The target was the ribonuclease VapC from Gammaproteobacteria: MIVLDTNIIAALMLPVPNEKVIEWLDSQQHHHLYLPSIVIAEVRFGLQRMPSGQRQAAFFKQFSSLLQTLFIGRVLGFAQQEAEIYAILRAAREAQGKPMSICDAQIAAIARVHDFALATRNTKDFEGCGIRLINPFERLL

The starting binder was an antibody Fv: VH: QVQLVQSGAEVKKPGSSVKVSCKASGGTFRTSVISWVRQAPGQGLEWMGGINRLLGKINYAQKFQGRVTITADESTSTAYMELSSLRSEDTAVYYCARAISPIYWYLDIWGQGTMVTVSS VL: DIQMTQSPSTLSASVGDRVTITCRASRDIDDFQAWYQQKPGKAPKLLIYLAKELHSGVPSRFSGSGSGTEFTLTISSLQPDDFATYYCQQFADTEYVTFGGGTKVEIK

Folding the sequences together gives this model.
Amino acid sequence: MIVLDTNIIAALMLPVPNEKVIEWLDSQQHHHLYLPSIVIAEVRFGLQRMPSGQRQAAFFKQFSSLLQTLFIGRVLGFAQQEAEIYAILRAAREAQGKPMSICDAQIAAIARVHDFALATRNTKDFEGCGIRLINPFERLL
Amino acid sequence: QVQLVQSGAEVKKPGSSVKVSCKASGGTFRTSVISWVRQAPGQGLEWMGGINRLLGKINYAQKFQGRVTITADESTSTAYMELSSLRSEDTAVYYCARAISPIYWYLDIWGQGTMVTVSS
Amino acid sequence: DIQMTQSPSTLSASVGDRVTITCRASRDIDDFQAWYQQKPGKAPKLLIYLAKELHSGVPSRFSGSGSGTEFTLTISSLQPDDFATYYCQQFADTEYVTFGGGTKVEIK
Repeated sequence: MIVLDTNIIAALMLPVPNEKVIEWLDSQQHHHLYLPSIVIAEVRFGLQRMPSGQRQAAFFKQFSSLLQTLFIGRVLGFAQQEAEIYAILRAAREAQGKPMSICDAQIAAIARVHDFALATRNTKDFEGCGIRLINPFERLL
Repeated sequence: QVQLVQSGAEVKKPGSSVKVSCKASGGTFRTSVISWVRQAPGQGLEWMGGINRLLGKINYAQKFQGRVTITADESTSTAYMELSSLRSEDTAVYYCARAISPIYWYLDIWGQGTMVTVSS
Repeated sequence: DIQMTQSPSTLSASVGDRVTITCRASRDIDDFQAWYQQKPGKAPKLLIYLAKELHSGVPSRFSGSGSGTEFTLTISSLQPDDFATYYCQQFADTEYVTFGGGTKVEIK
């Protein structure tokens, strides 16, 4: 079971998708993929800031389709359990001199509560959180 | 190498159906879009429809709605296009083509084409 | 449906000529436009996507321009291999495709 960070979703939605991410996604069982509600907030905020027009409309339509198909029943919330883990992870990272952003700490807490791996471009931002990390942008051959 | 390999040429009688296969190899299949495009002799390109495998969506051109059926078999990495109630004006080369983007359907890989001849 | 209108339908040119082909969309399609080359008996090949992005392996003499409703394919110096039919395509209506009628480039 794998939680997806915002940069994985962004790579899918580019007009020229990242080939390594597409190949990685193609190799996965899609029902093993989960999306944090925080990632939805980040994606939707980015789309809301775009100029009105065909490009914005296409991105909204496609992201809504992803939520209704690929991620149906697999969106993970941030509630009391996640908030308690968030405090532990963020404090531990700060004590190591490696502070986390609020969004990254929330995503990490969600992944850790469910004992899921995290797929992200920025694996260094999540080191030491007790989470198995996957970087689909880098293929080790 | 990403390749799309189509089934062989067919000769059909009016009123029958044809089913053309398109096998993908050497690339992504489950996250790709497969479109079907036909070309009658001496004529231009005509989009028939496509399947977005990632989202499980199928779209048809209005002209072909009700006569064309597009399907895919993930276990064999094969897409199919079936055209029913054939007429002589359905004589054409039928292409499958891939778009790597699930959103932006520009067709970067094309199959070799399948000639379908409809004659009495 | 978004209609794509190409002009001219046929043009005659010599090796070395600068060739320009125009495509018009029936409504604003931003840069969601592509160009294809097709030779007789062969499948089409993608040349340009997103109005002006050159597909891998396409010679630099090909260029695309435009946005909104008007798009242009330019061949800066026509080569013998470039005598073919050229198609424009829109993909602005997500998960839907429309081709133009084609432009045949013939030897003069």

The site comprised a target loop, L14 to P17, and mostly helical surface around M13, D26 and Q54 to L70. Heavy CDR3 lay between the loop and target Q62, heavy CDR1 met target D26, and the light chain reached target Q54 and R55. Numbering is sequential along each chain; binder residues are marked heavy or light, and unmarked residues are the target's. Nothing was measured, and every structure and outcome here is a computed prediction.

The first design made heavy L55->P, replacing a CDR2 leucine that rested on S65 and L66. The predicted effect on binding was neutral. Proline kept L66 and met T69, with a backbone hydrogen bond, apparently an even trade. The starting sequence remained the template, which changed only when a design improved on it.

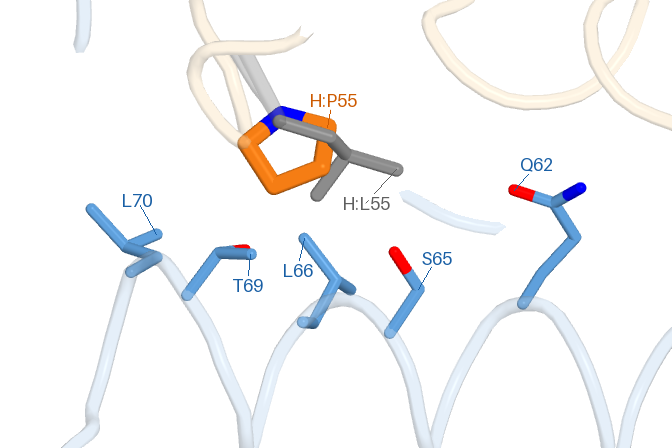
Heavy L55->P near S65, L66 and T69, with the old side chain gray, the new one orange and target residues blue. Throughout, dashed lines are the polar contacts of just the one model drawn; the text follows the consensus of the predictions, so the two can differ.

In heavy N52->I/R53->P/I103->F/Y104->P, the two original CDR2 residues had little or no target contact, while in CDR3 the isoleucine touched M13 and Q62, and the tyrosine L14, P15 and F59. This design was predicted to bind about as tightly as the template. Phenylalanine added L66, but heavy P104 kept only P15, so gains and losses may have cancelled.

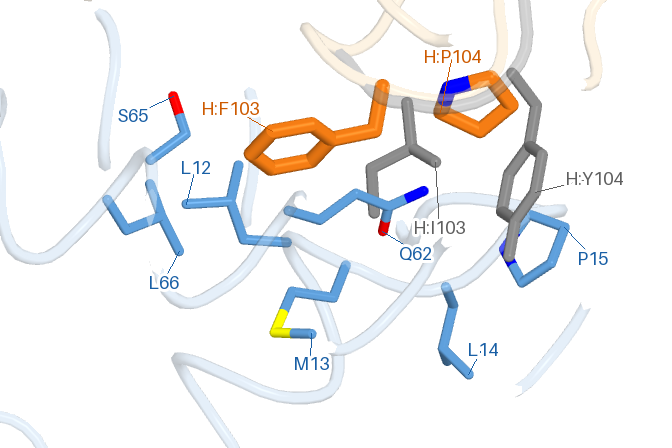
Heavy I103->F/Y104->P with M13, P15, Q62 and L66.

Heavy Y104->V changed only the tyrosine lying against L14, P15 and F59. Computed affinity declined. Valine reached just P15, suggesting that it was too short to cover this surface.

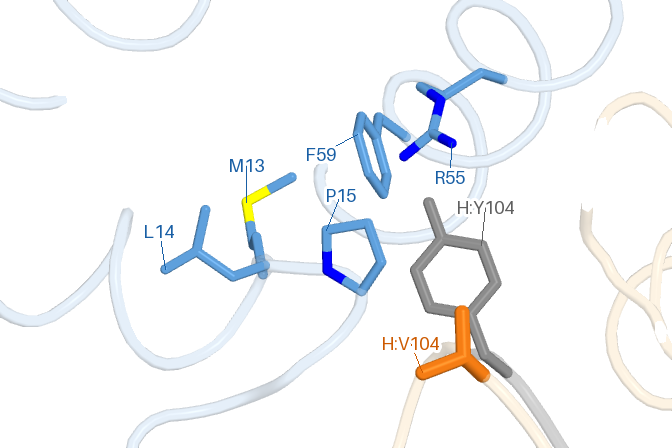
Heavy Y104->V beside L14, P15 and F59.

Light F32->R/L50->Y replaced a CDR1 ring against Q54 and R55 and a CDR2 leucine against P15. The pair was strongly unfavorable for predicted binding. The complex could not be modelled reliably, so repulsion between the new arginine and R55 is only a guess.

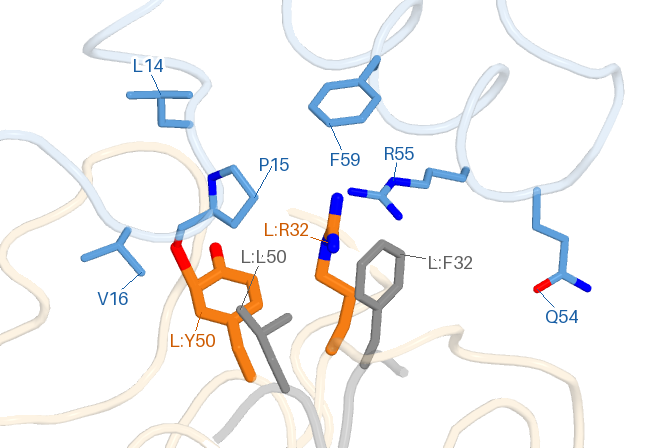
Light F32->R/L50->Y with P15, Q54 and R55.

Heavy I103->F, on its own, enlarged the residue touching M13 and Q62. It was predicted to bind more tightly and became the template. The ring kept both contacts and added L12 and L66, probably filling a hydrophobic space between the helices better. Its neighbor, heavy Y104, gained a hydrogen bond to Q62.

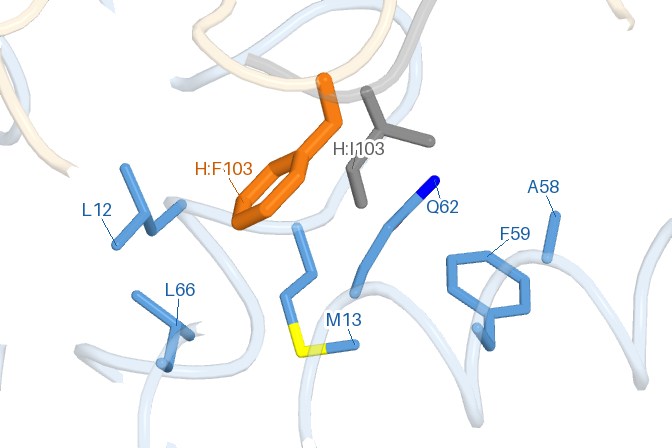
Heavy I103->F among L12, M13, Q62 and L66.

Heavy I100->L altered a CDR3 residue resting on P17 and E19. Modelled affinity stayed level with the template. Leucine added I22, but hydrogen bonds to D26 and S65 were lost elsewhere, perhaps offsetting the gain.

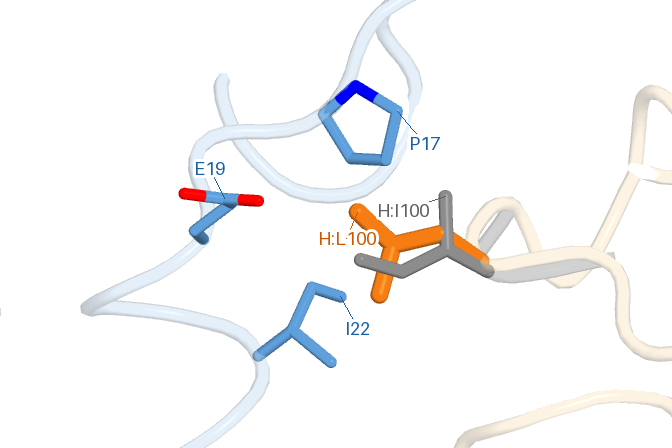
Heavy I100->L beside P17, E19 and I22.

Light R27->W replaced a CDR1 arginine that only grazed Q54. The computed effect was neutral. Tryptophan made equally little contact, as one might expect at the rim of an interface.

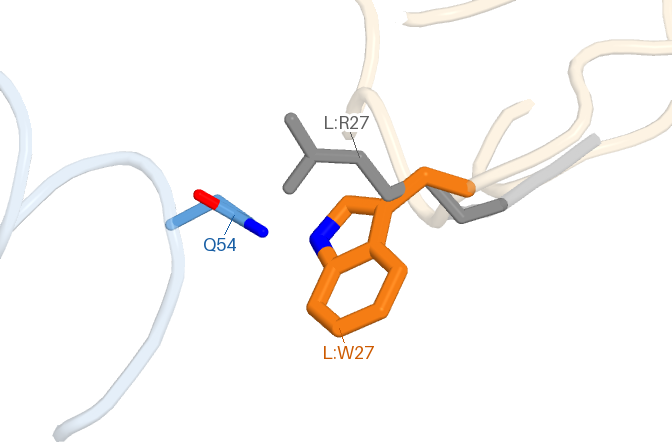
Light R27->W near Q54.

Heavy K57->S/light Y49->V changed a CDR2 lysine hydrogen-bonded to S65 and a framework tyrosine against V16. Binding was predicted to be about as tight as the template's. Valine still met V16, while serine lost the S65 bond, which was probably worth little.

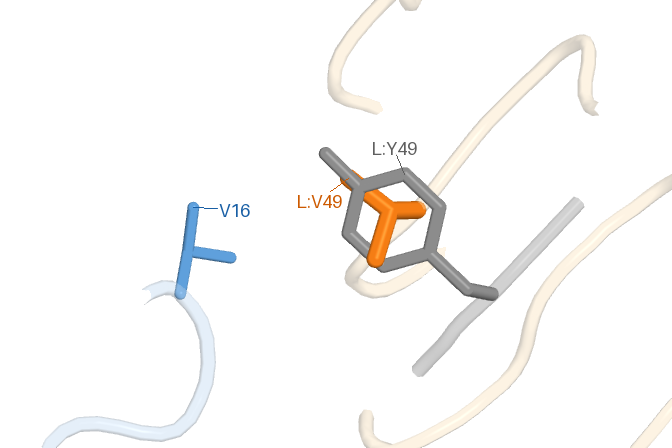
Light Y49->V beside V16.

Next came heavy L54->V/F103->L/Y106->F with light R27->L. Heavy L54 had touched L12 and L70, heavy F103 had bridged the helices, heavy Y106 had bonded to the P15 backbone, and light R27 had skimmed Q54. Predicted affinity fell sharply. Heavy L103 lost L12 and L66, heavy V54 made only glancing contacts, and heavy F106 lacked the bonding hydroxyl. Poorer hydrophobic packing is a plausible cause, though no mutation was isolated.

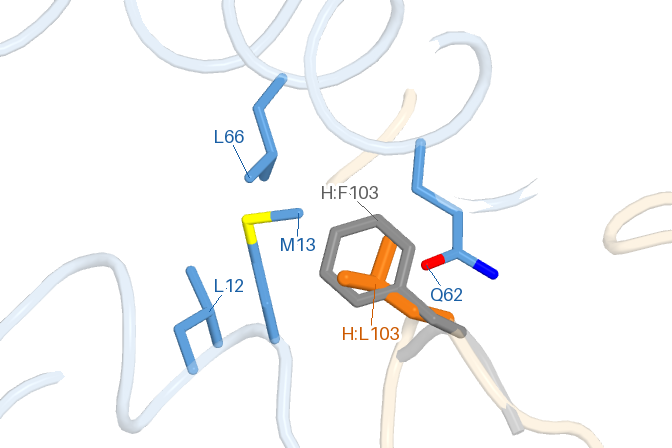
Heavy F103->L among L12, M13, Q62 and L66.

Heavy L54->I reshaped the CDR2 side chain against L12 and L70. It was neutral for predicted binding. Isoleucine shifted to L25 and made a backbone hydrogen bond to H30, while heavy CDR1 lost two bonds to D26, seemingly a rearrangement without net benefit.

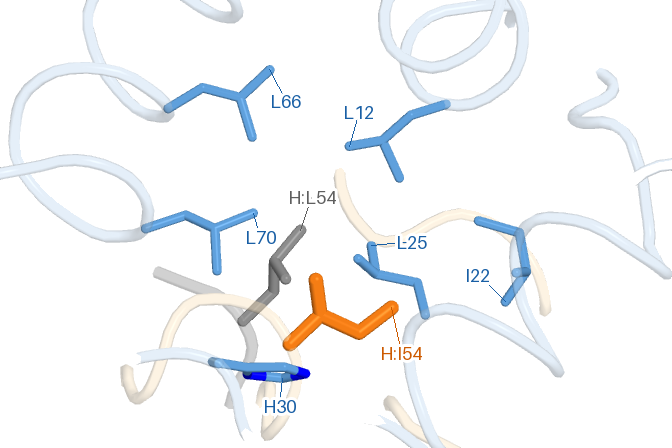
Heavy L54->I with L12, L25, H30 and L70.

Light F91->Y/A92->L changed two CDR3 residues with no consistent target contact. The design was predicted to bind more tightly and became the template. Leucine reached Q54, whereas tyrosine stayed off the target. Heavy Y104 also gained packing and a hydrogen bond at M13, though heavy Y106 lost its bond to P15. The benefit could have been direct or transmitted through heavy CDR3, and neither mutation can be credited alone.

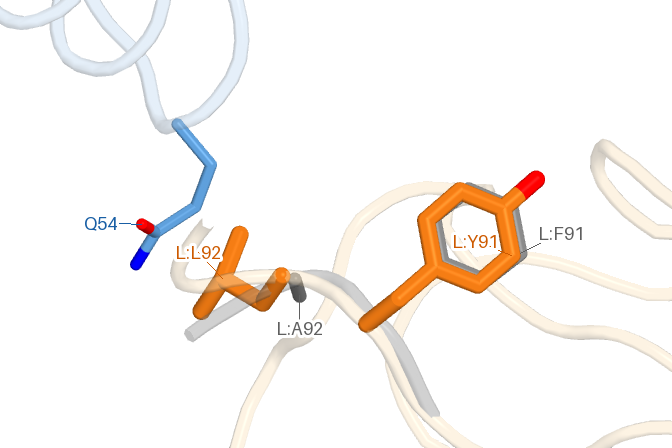
Light F91->Y/A92->L near Q54.

Light D93->Y replaced a CDR3 aspartate salt-bridged to K61. Computed affinity did not depart from the template's. Tyrosine hydrogen-bonded to Q54 instead, apparently exchanging one polar contact for a comparable one.

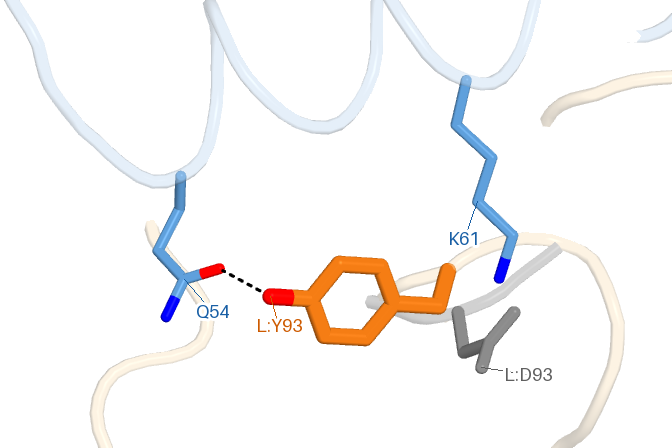
Light D93->Y with Q54 and K61.

Heavy T31->S/Y106->F changed a CDR1 threonine that touched L25 and bonded to D26, and a tyrosine now only brushing P15 and P17. The design was expected to bind about as tightly as the template. Serine retained L25 and D26 and bonded to H30, while phenylalanine lay on P17. Neither the lost methyl nor the lost hydroxyl seemed essential here.

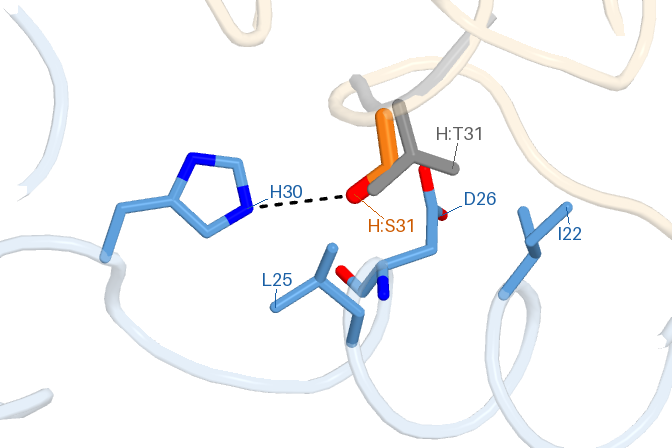
Heavy T31->S beside L25, D26 and H30.

Heavy R30->K/K57->I/P102->M came together with light D93->Y. The arginine had bonded to the D26 and Q28 backbones, the lysine had grazed S65 and T69, the proline had touched L12, and the aspartate had paired with K61. Predicted affinity improved, and all four entered the template. Heavy K30 still held D26 and Q28, heavy I57 skimmed S65, heavy M102 stayed on L12, and light Y93 bonded to Q54. Methionine may have let heavy CDR3 settle better, but the contacts do not clearly explain the gain, and the light mutation alone had been neutral.

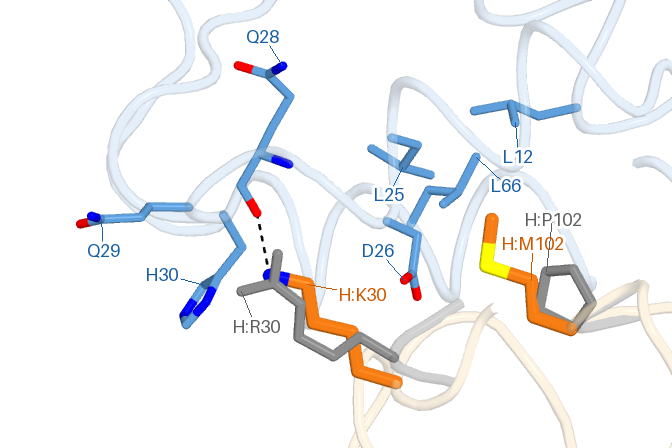
Heavy R30->K/P102->M with L12, D26 and Q28.

Another design combined heavy I57->R/F103->L/Y104->F with light D28->S. The isoleucine had brushed S65 and the aspartate had touched Q54; the two rings had covered L12 to P15, Q62 and L66, with the tyrosine bonding to Q62 and the M13 backbone. The predicted effect was strongly unfavorable. Heavy L103 again lost L12 and L66, heavy F104 lost both hydrogen bonds, and light S28 scarcely reached Q54. The central losses probably outweighed the new bond from heavy R57 to S65.

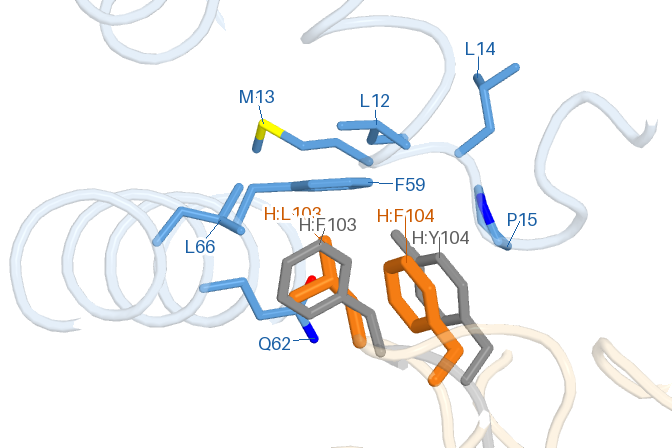
Heavy F103->L/Y104->F among L12, M13, F59, Q62 and L66.

Heavy S32->Y enlarged a CDR1 residue with no lasting target contact. It was predicted to bind less tightly than the template. Tyrosine found no partner either, while heavy F29 and heavy T31 lost backbone bonds to D26, suggesting that its bulk displaced the loop.

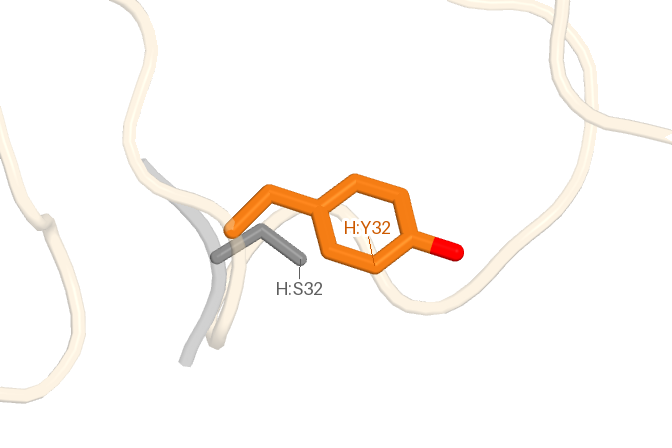
Heavy S32->Y, with no target residue near enough to draw.

Heavy K30->R/Y104->R was combined with light D28->F/L50->F. The lysine had held D26 and Q28, the tyrosine M13 to P15 and Q62, the aspartate Q54, and the leucine P15. Computed affinity dropped far below the template's. Heavy R30 and light F50 kept those partners, and light F28 only grazed Q54. Heavy R104 hardly engaged the target, and heavy F103 came away from L12 and M13. A flexible, charged side chain on this largely nonpolar patch is the likeliest cause, although it was not tried alone.

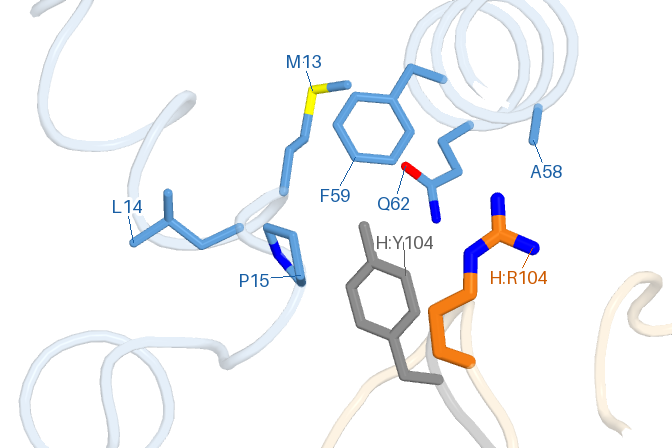
Heavy Y104->R with M13, P15, A58, F59 and Q62.

The best design overall carried heavy R30->K/K57->I/P102->M/I103->F and light F91->Y/A92->L/D93->Y. Its interface was modelled with confidence, and its predicted binding was far better than that of the starting Fv.

Its sequence was: VH: QVQLVQSGAEVKKPGSSVKVSCKASGGTFKTSVISWVRQAPGQGLEWMGGINRLLGIINYAQKFQGRVTITADESTSTAYMELSSLRSEDTAVYYCARAISMFYWYLDIWGQGTMVTVSS VL: DIQMTQSPSTLSASVGDRVTITCRASRDIDDFQAWYQQKPGKAPKLLIYLAKELHSGVPSRFSGSGSGTEFTLTISSLQPDDFATYYCQQYLYTEYVTFGGGTKVEIK

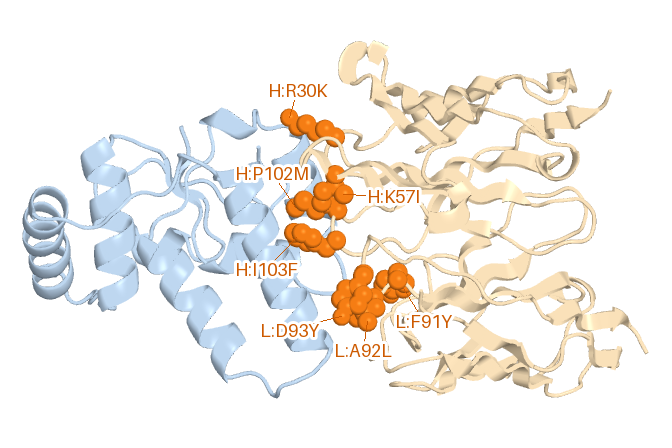
The final complex, with the target pale blue, the binder pale orange and side chains that differ from the start as orange spheres.

Against this target, the predictions favored two aromatic residues at the center: phenylalanine at heavy 103 to span L12, M13, Q62 and L66, and tyrosine at heavy 104 to cover the loop and hydrogen-bond to M13 and Q62. Around them, the favored design had nonpolar side chains at heavy 54, 100 and 102, and a heavy CDR1 backbone bonded to D26. On the light side, it placed leucine at 92 and tyrosine at 93 against Q54, acids at 30, 31 and 95 opposite R55 and K61, and hydrophobic residues at 32 and 50 on P15, although most of these were not varied singly. Heavy 55, heavy 57 and light 27 appeared tolerant. The predictions argued against bulk at heavy 32, the light F32->R/L50->Y pair, and designs that shrank heavy F103 or replaced heavy Y104.